# Side-chain edits in an antibody Fv against RNA polymerase subunit epsilon

Target, DNA-directed RNA polymerase subunit epsilon from Bacillales: MIYKVLYQELAKEVPVRERTQAMYVEAETERRVREKLANKGFNIEYIQVLNEDHLAYEQQSEDYQVENL

Starting Fv: VH: EVQLVESGPALVKPTQTLTLTCSFSGFSLSDRKDGVSWIRQPPGKALEWLALITKGKNPDYITYSSSLKTRLTISKDTSKSQVVLTMTNMDPVDTATYYCARVLRHKRLGIDTIDLWGRGTLVTVSS VL: QPVLTQPPSASGTPGQRVTISCSGSSSNANNILVSWYQQVPGTAPKLLIYGFRFRASGVPDRFSGSKSATSASLAISGLQSEDEADYYCAAEDSNAPLRWVFGGGTKLTVL

The site spans the target's strands, a loop around Thr20 and a helix bearing Tyr57, Glu58 and Gln60. CDR-H3 reaches across all three, CDR-L1 and CDR-L2 meet the strand carrying Glu45 and Tyr46, and CDR-L3 and CDR-H2 lie against the helix. All structures and effects on binding come from computation, not experiment.

Binder residues are marked VH or VL; unmarked residues belong to the target. Numbering is sequential along each chain. Each mutant is built from and compared with the working design, initially the starting Fv.

## The Thr20 loop, the helix and their surroundings

VL Ile32Asp/Phe54Asp is expected to reduce affinity. Originally, VL Ile32 grazes Tyr46 and VL Phe54 rests against Thr20. The mutant cannot be placed reliably on the target, so repulsion between the new carboxylates and nearby Glu45 is only a possibility.

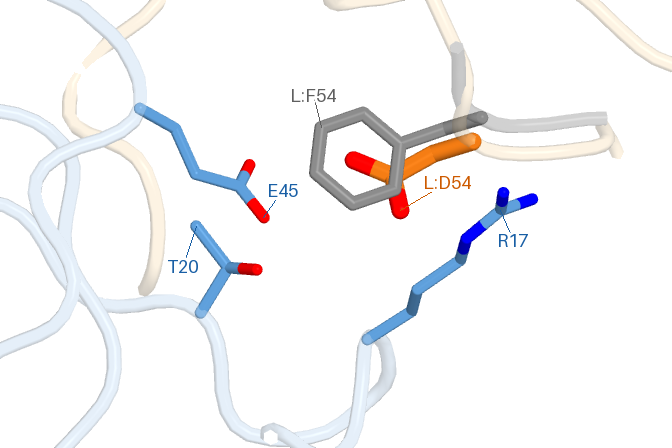
VL Phe54Asp near Arg17, Thr20 and Glu45, with the old side chain gray, the new one orange and target residues blue. Dashes in these pictures mark polar contacts in a single prediction; a bond that most other predictions lack is treated as absent in the text.

VL Phe54Lys/Leu98Ala is expected to be a weaker binder. VL Lys54 lies against Glu18 instead of Thr20, while VL Ala98 still meets Tyr57 with a smaller side chain. Either edit may sacrifice useful nonpolar surface.

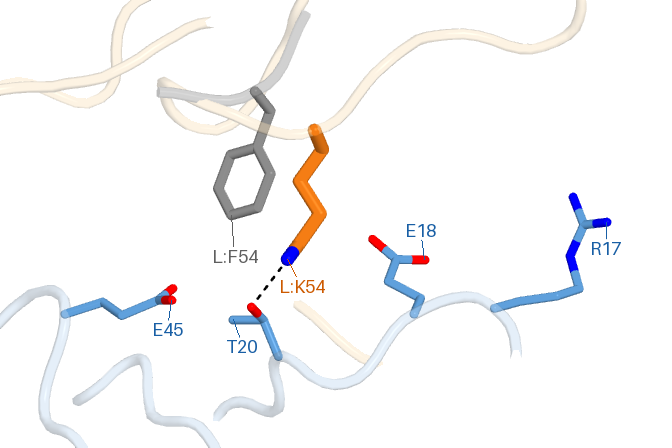
VL Phe54Lys beside Arg17, Glu18, Thr20 and Glu45.

Pairing VH Asp112Trp with VL Arg53Phe is expected to hurt. VH Asp112 hydrogen-bonds to Tyr57, and VL Arg53 bonds to Thr20 and forms a salt bridge with Glu45. The bulky aromatics probably cannot replace these polar interactions, although their placement is uncertain.

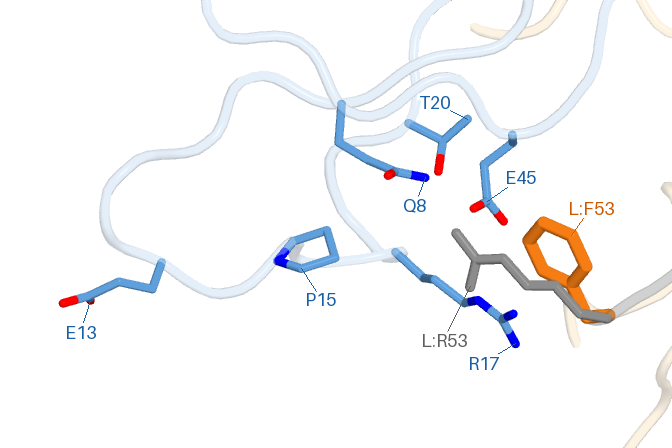
VL Arg53Phe with neighbours including Arg17, Thr20 and Glu45.

VL Ser94Gly/Ala96Val is expected to leave affinity about the same and is not kept. VL residue 94 makes only marginal contact before and after, and VL Val96 just reaches His54, where alanine had no steady partner.

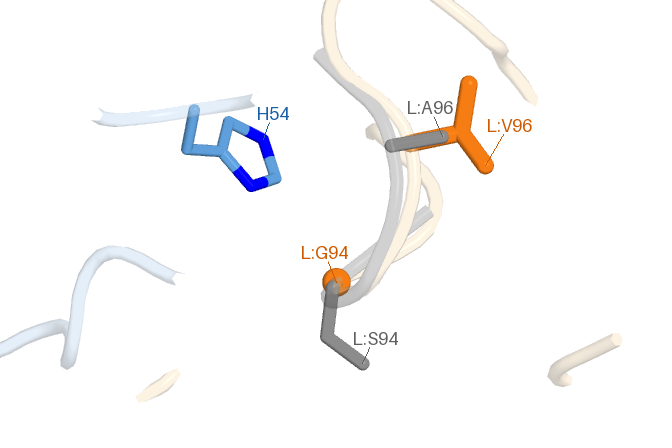
VL Ser94Gly/Ala96Val next to His54.

VH Gly56Ser/Arg105Lys with VL Ile32Met/Phe54Val is expected to reduce affinity. VH Gly56 and VL Ile32 only skim the target, whereas VH Arg105 forms a salt bridge with Glu58 and VL Phe54 covers Thr20. Lysine keeps the charge but has less reach than arginine. With four edits and no dependable model of the complex, the cause remains open.

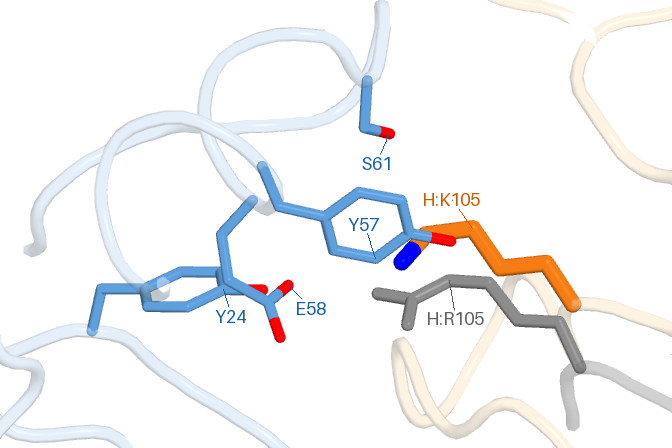
VH Arg105Lys among Tyr24, Tyr57, Glu58 and Ser61.

Little change in affinity is expected from VH Arg108Lys with VL Arg55Gln, and the pair is set aside. VH Arg108 contacts Glu18 and bonds backbone to backbone with Ala22, while the lysine merely brushes Gln21 and Ala22. VL residue 55 gains a glancing contact with Arg17. The contacts do not explain why this looser fit is tolerated.

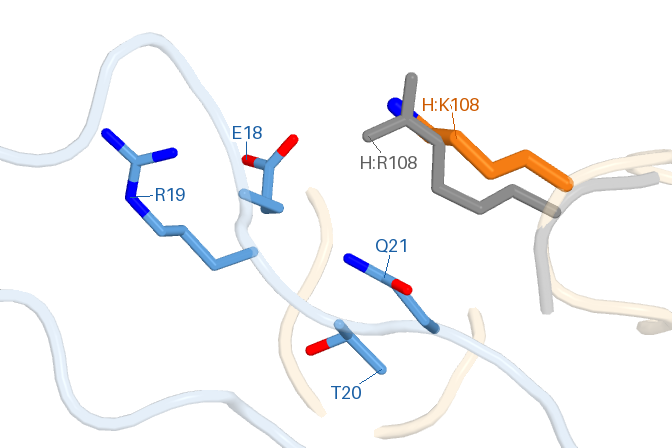
VH Arg108Lys along Glu18, Arg19, Thr20 and Gln21.

VH Tyr61Glu/Asp112Tyr is expected to be a much weaker binder. Both original residues lie against Tyr57, and the aspartate also hydrogen-bonds to it. No reliable arrangement emerges for the mutant, but disturbing both partners of this ring plausibly accounts for the large loss.

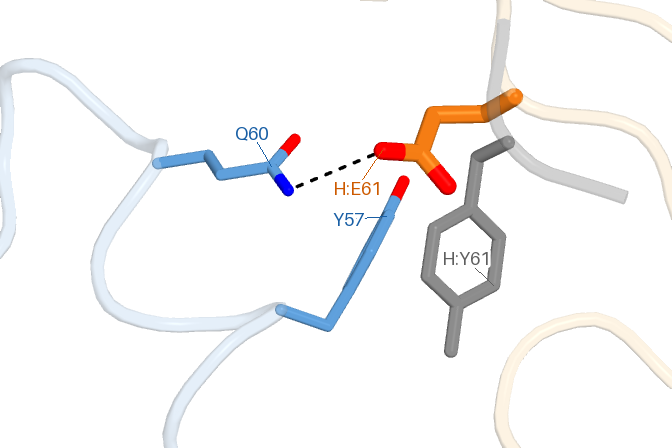
VH Tyr61Glu facing Tyr57 and Gln60.

VH Arg105Trp with VL Leu33Ile is expected to reduce affinity sharply. Tryptophan cannot form the salt bridge to Glu58, and isoleucine reshapes a side chain seated on Leu6 and Tyr46. The lost charge is a plausible cause, though it is not tested alone and the mutant's binding geometry is unresolved.

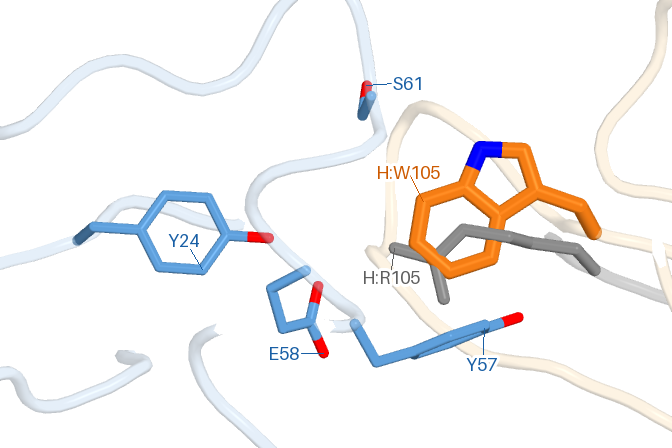
VH Arg105Trp with Tyr24, Tyr57, Glu58 and Ser61.

VH Lys57His with VL Phe52Tyr is expected neither to help nor to hurt. Histidine meets Gln60 more fully than lysine does, and tyrosine hydrogen-bonds to Glu45 where phenylalanine simply leans on it. The new bond may only repay the cost of displacing water. The starting Fv remains the working design.

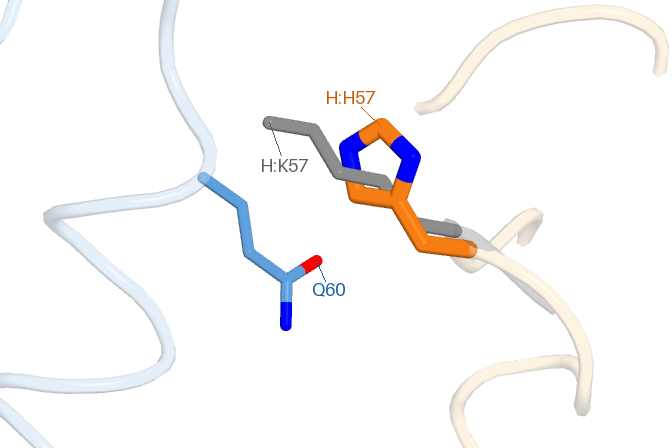
VH Lys57His beside Gln60.

## The VL rim and the strand surface

VL Asn30Glu/Ala96Lys is expected to enhance affinity, and it becomes the working design. Neither original residue makes firm contact. VL Glu30 now forms a salt bridge with Arg34, and VL Lys96 forms another with Asp53. Together these pairings appear to outweigh the closeness of VL Glu30 to the target's own Glu30.

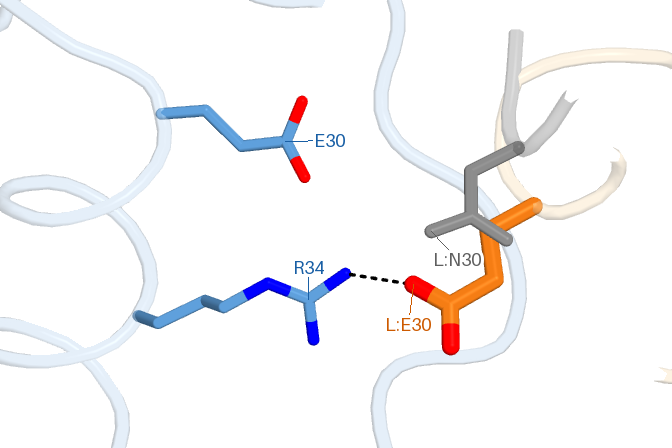
VL Asn30Glu near the target's Glu30 and Arg34.

VH Gly110Leu with VL Leu33Pro is expected to be a stronger binder, and both edits are carried forward. VH Leu110 keeps the backbone hydrogen bond to Lys4 and adds a side chain against Lys4, Ala22 and Tyr24. VL Pro33 only skirts Tyr46 and Gln48, giving up the leucine's seat on Leu6 and Tyr46. Elsewhere, VH Arg108 regains its backbone bond to Ala22, while VL Phe52 and VL Lys67 lose their interactions with Glu45. Filling the space left by glycine is a likely benefit, but the two edits are not separated.

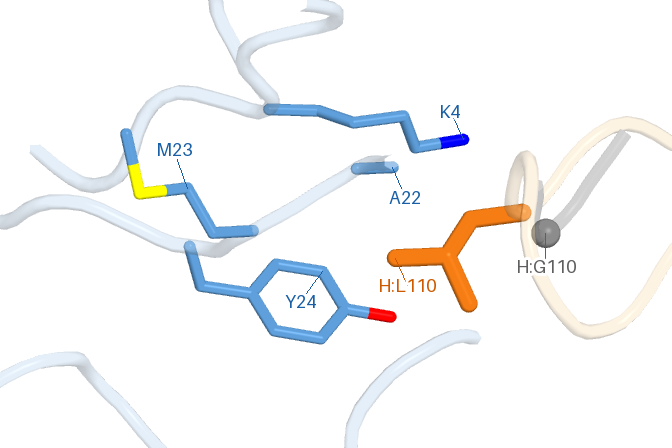
VH Gly110Leu against Lys4, Ala22, Met23 and Tyr24.

Affinity is expected to hold steady with VL Asn31Ile/Ile32Pro, which is not adopted. VL Asn31 contacts Tyr46 and Gln48 and bonds to the Ile47 backbone, and VL Ile32 grazes Gln48; their replacements only brush Tyr46. New contacts, including VH Leu110 with Met23 and VL Phe52 with Glu45, may compensate.

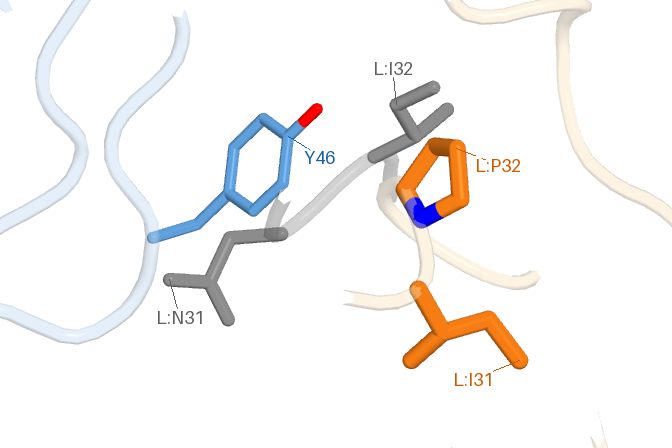
VL Asn31Ile/Ile32Pro near Tyr46, with the old binder superimposed on the new pose.

VH Arg32Ser/Leu110Lys with VL Gly51Gln/Arg53Met is expected to bind about as well as the working design, which stays in place. VH Ser32 loses a hydrogen bond to Tyr57, and VL Met53 trades the Glu45 salt bridge for contact with Arg17. In return, VL Gln51 reaches Leu6 and bonds to Tyr46. VH Lys110 retains the backbone bond and still covers Ala22 and Tyr24, suggesting that its aliphatic stem can stand in for leucine.

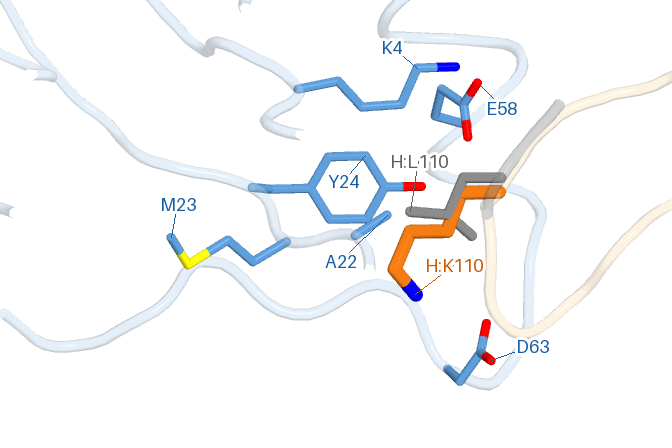
VH Leu110Lys with surrounding residues including Lys4, Ala22 and Tyr24.

No appreciable shift in affinity is expected for VL Glu30Gly/Asn31Ser, so it is dropped. Glycine gives up the contact that VL Glu30 now makes with Val49, and serine loses the bond to the Ile47 backbone. A salt bridge from VL Arg53 to Glu18 and a restored bond from VL Lys67 to the Glu45 backbone may offset these losses.

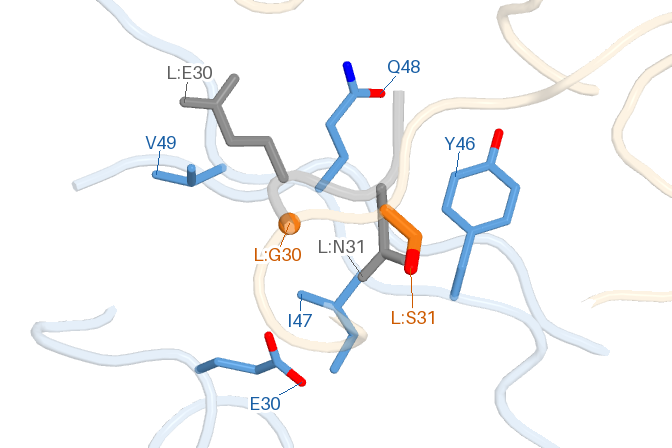
VL Glu30Gly/Asn31Ser beside the target's Glu30, Tyr46, Ile47, Gln48 and Val49.

Combining VH Leu110Tyr with VL Phe52Leu is expected to hurt. VH Tyr110 keeps the same partners, Lys4, Ala22 and Tyr24, and VL residue 52 meets Tyr46 either way. VH Arg108 slips from Gln21, but the contacts at the edited positions do not explain the decline.

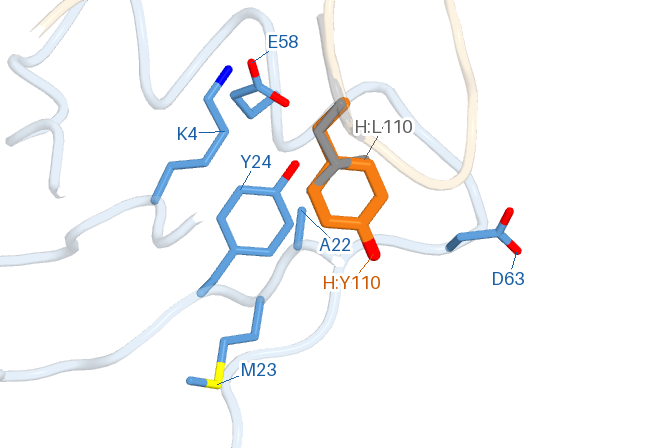
VH Leu110Tyr with neighbours including Lys4, Ala22 and Tyr24.

## The CDR-H2 side of the helix and the target loops

VH Tyr61Ala with VL Asn95Tyr is expected to reduce affinity. Alanine removes the aromatic contact with Tyr57. VL Tyr95 turns a faint contact with Asn51 into a hydrogen bond, but through its backbone rather than its ring, and VL Asn31 loses its bond to Ile47. As with the earlier glutamate at VH 61, the result suggests that the tyrosine matters, without isolating it.

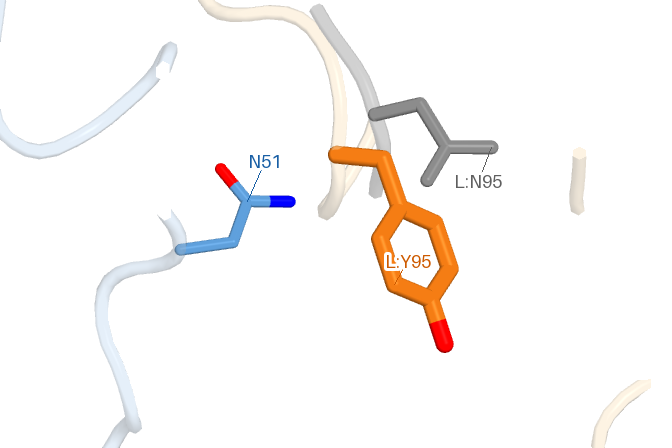
VL Asn95Tyr next to Asn51.

VH Thr54Lys/His106Ile with VL Asn31Ile/Phe54Asn is expected to enhance affinity, and all four edits are kept. VH Lys54 hydrogen-bonds to Tyr57, where threonine had no lasting contact. VL Asn54 replaces the phenyl ring's contact with Leu6 and Thr20 by hydrogen bonds to the side chain and backbone of Thr20. VH residue 106 has no steady partner in either form, VL Ile31 gives up the Ile47 bond, and VH Tyr61 gains a bond to Gln60. A neutral amide that both donates and accepts hydrogen bonds may suit Thr20 better than aspartate, lysine or valine, though no single edit can take the credit.

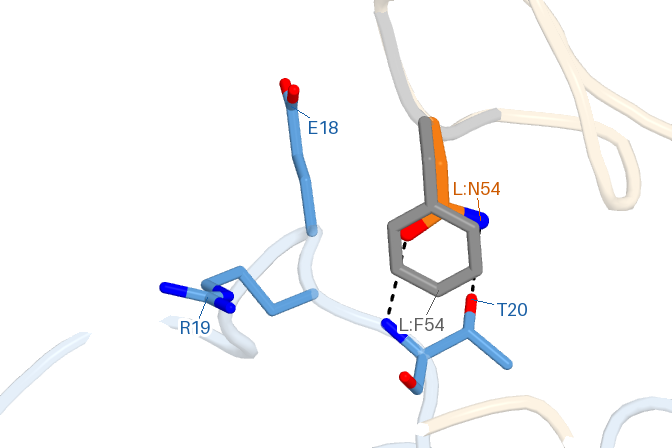
VL Phe54Asn beside Glu18, Arg19 and Thr20, with the old binder superimposed on the new pose.

## The whole interface

The best design carries VH Thr54Lys/His106Ile/Gly110Leu and VL Asn30Glu/Asn31Ile/Leu33Pro/Phe54Asn/Ala96Lys. Its interface is modelled with confidence, and it is expected to be a far stronger binder than the starting Fv.

Final Fv: VH: EVQLVESGPALVKPTQTLTLTCSFSGFSLSDRKDGVSWIRQPPGKALEWLALIKKGKNPDYITYSSSLKTRLTISKDTSKSQVVLTMTNMDPVDTATYYCARVLRIKRLLIDTIDLWGRGTLVTVSS VL: QPVLTQPPSASGTPGQRVTISCSGSSSNAEIIPVSWYQQVPGTAPKLLIYGFRNRASGVPDRFSGSKSATSASLAISGLQSEDEADYYCAAEDSNKPLRWVFGGGTKLTVL

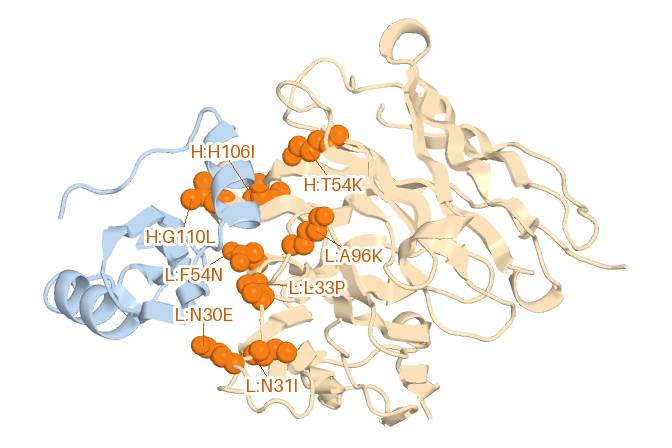
The final complex, with the target pale blue, the binder pale orange and side chains that differ from the start as orange spheres.

Because every mutant combines edits, preferences at single positions are inferences. On the helix, the predictions favor surrounding Tyr57 with aromatic VH Tyr61, nonpolar VL Pro97 and VL Leu98, and hydrogen-bonding VH Asp112 and VH Lys54. They favor arginines at VH 105 and VL 53, opposite Glu58 and Glu45, although the latter can be replaced when other edits accompany it. On the strands they favor a flexible aliphatic stretch at VH 110, over Ala22 and Tyr24, and at Thr20 a small neutral amide at VL 54. Rim charges at VL 30 and VL 96 are expected to help when introduced, but their salt bridges are not among the final contacts.

The predictions disfavor combinations that remove the ring at VH 61, put aspartate, lysine or valine at VL 54, or place bulky aromatics at VH 105, VH 110, VH 112 or VL 53.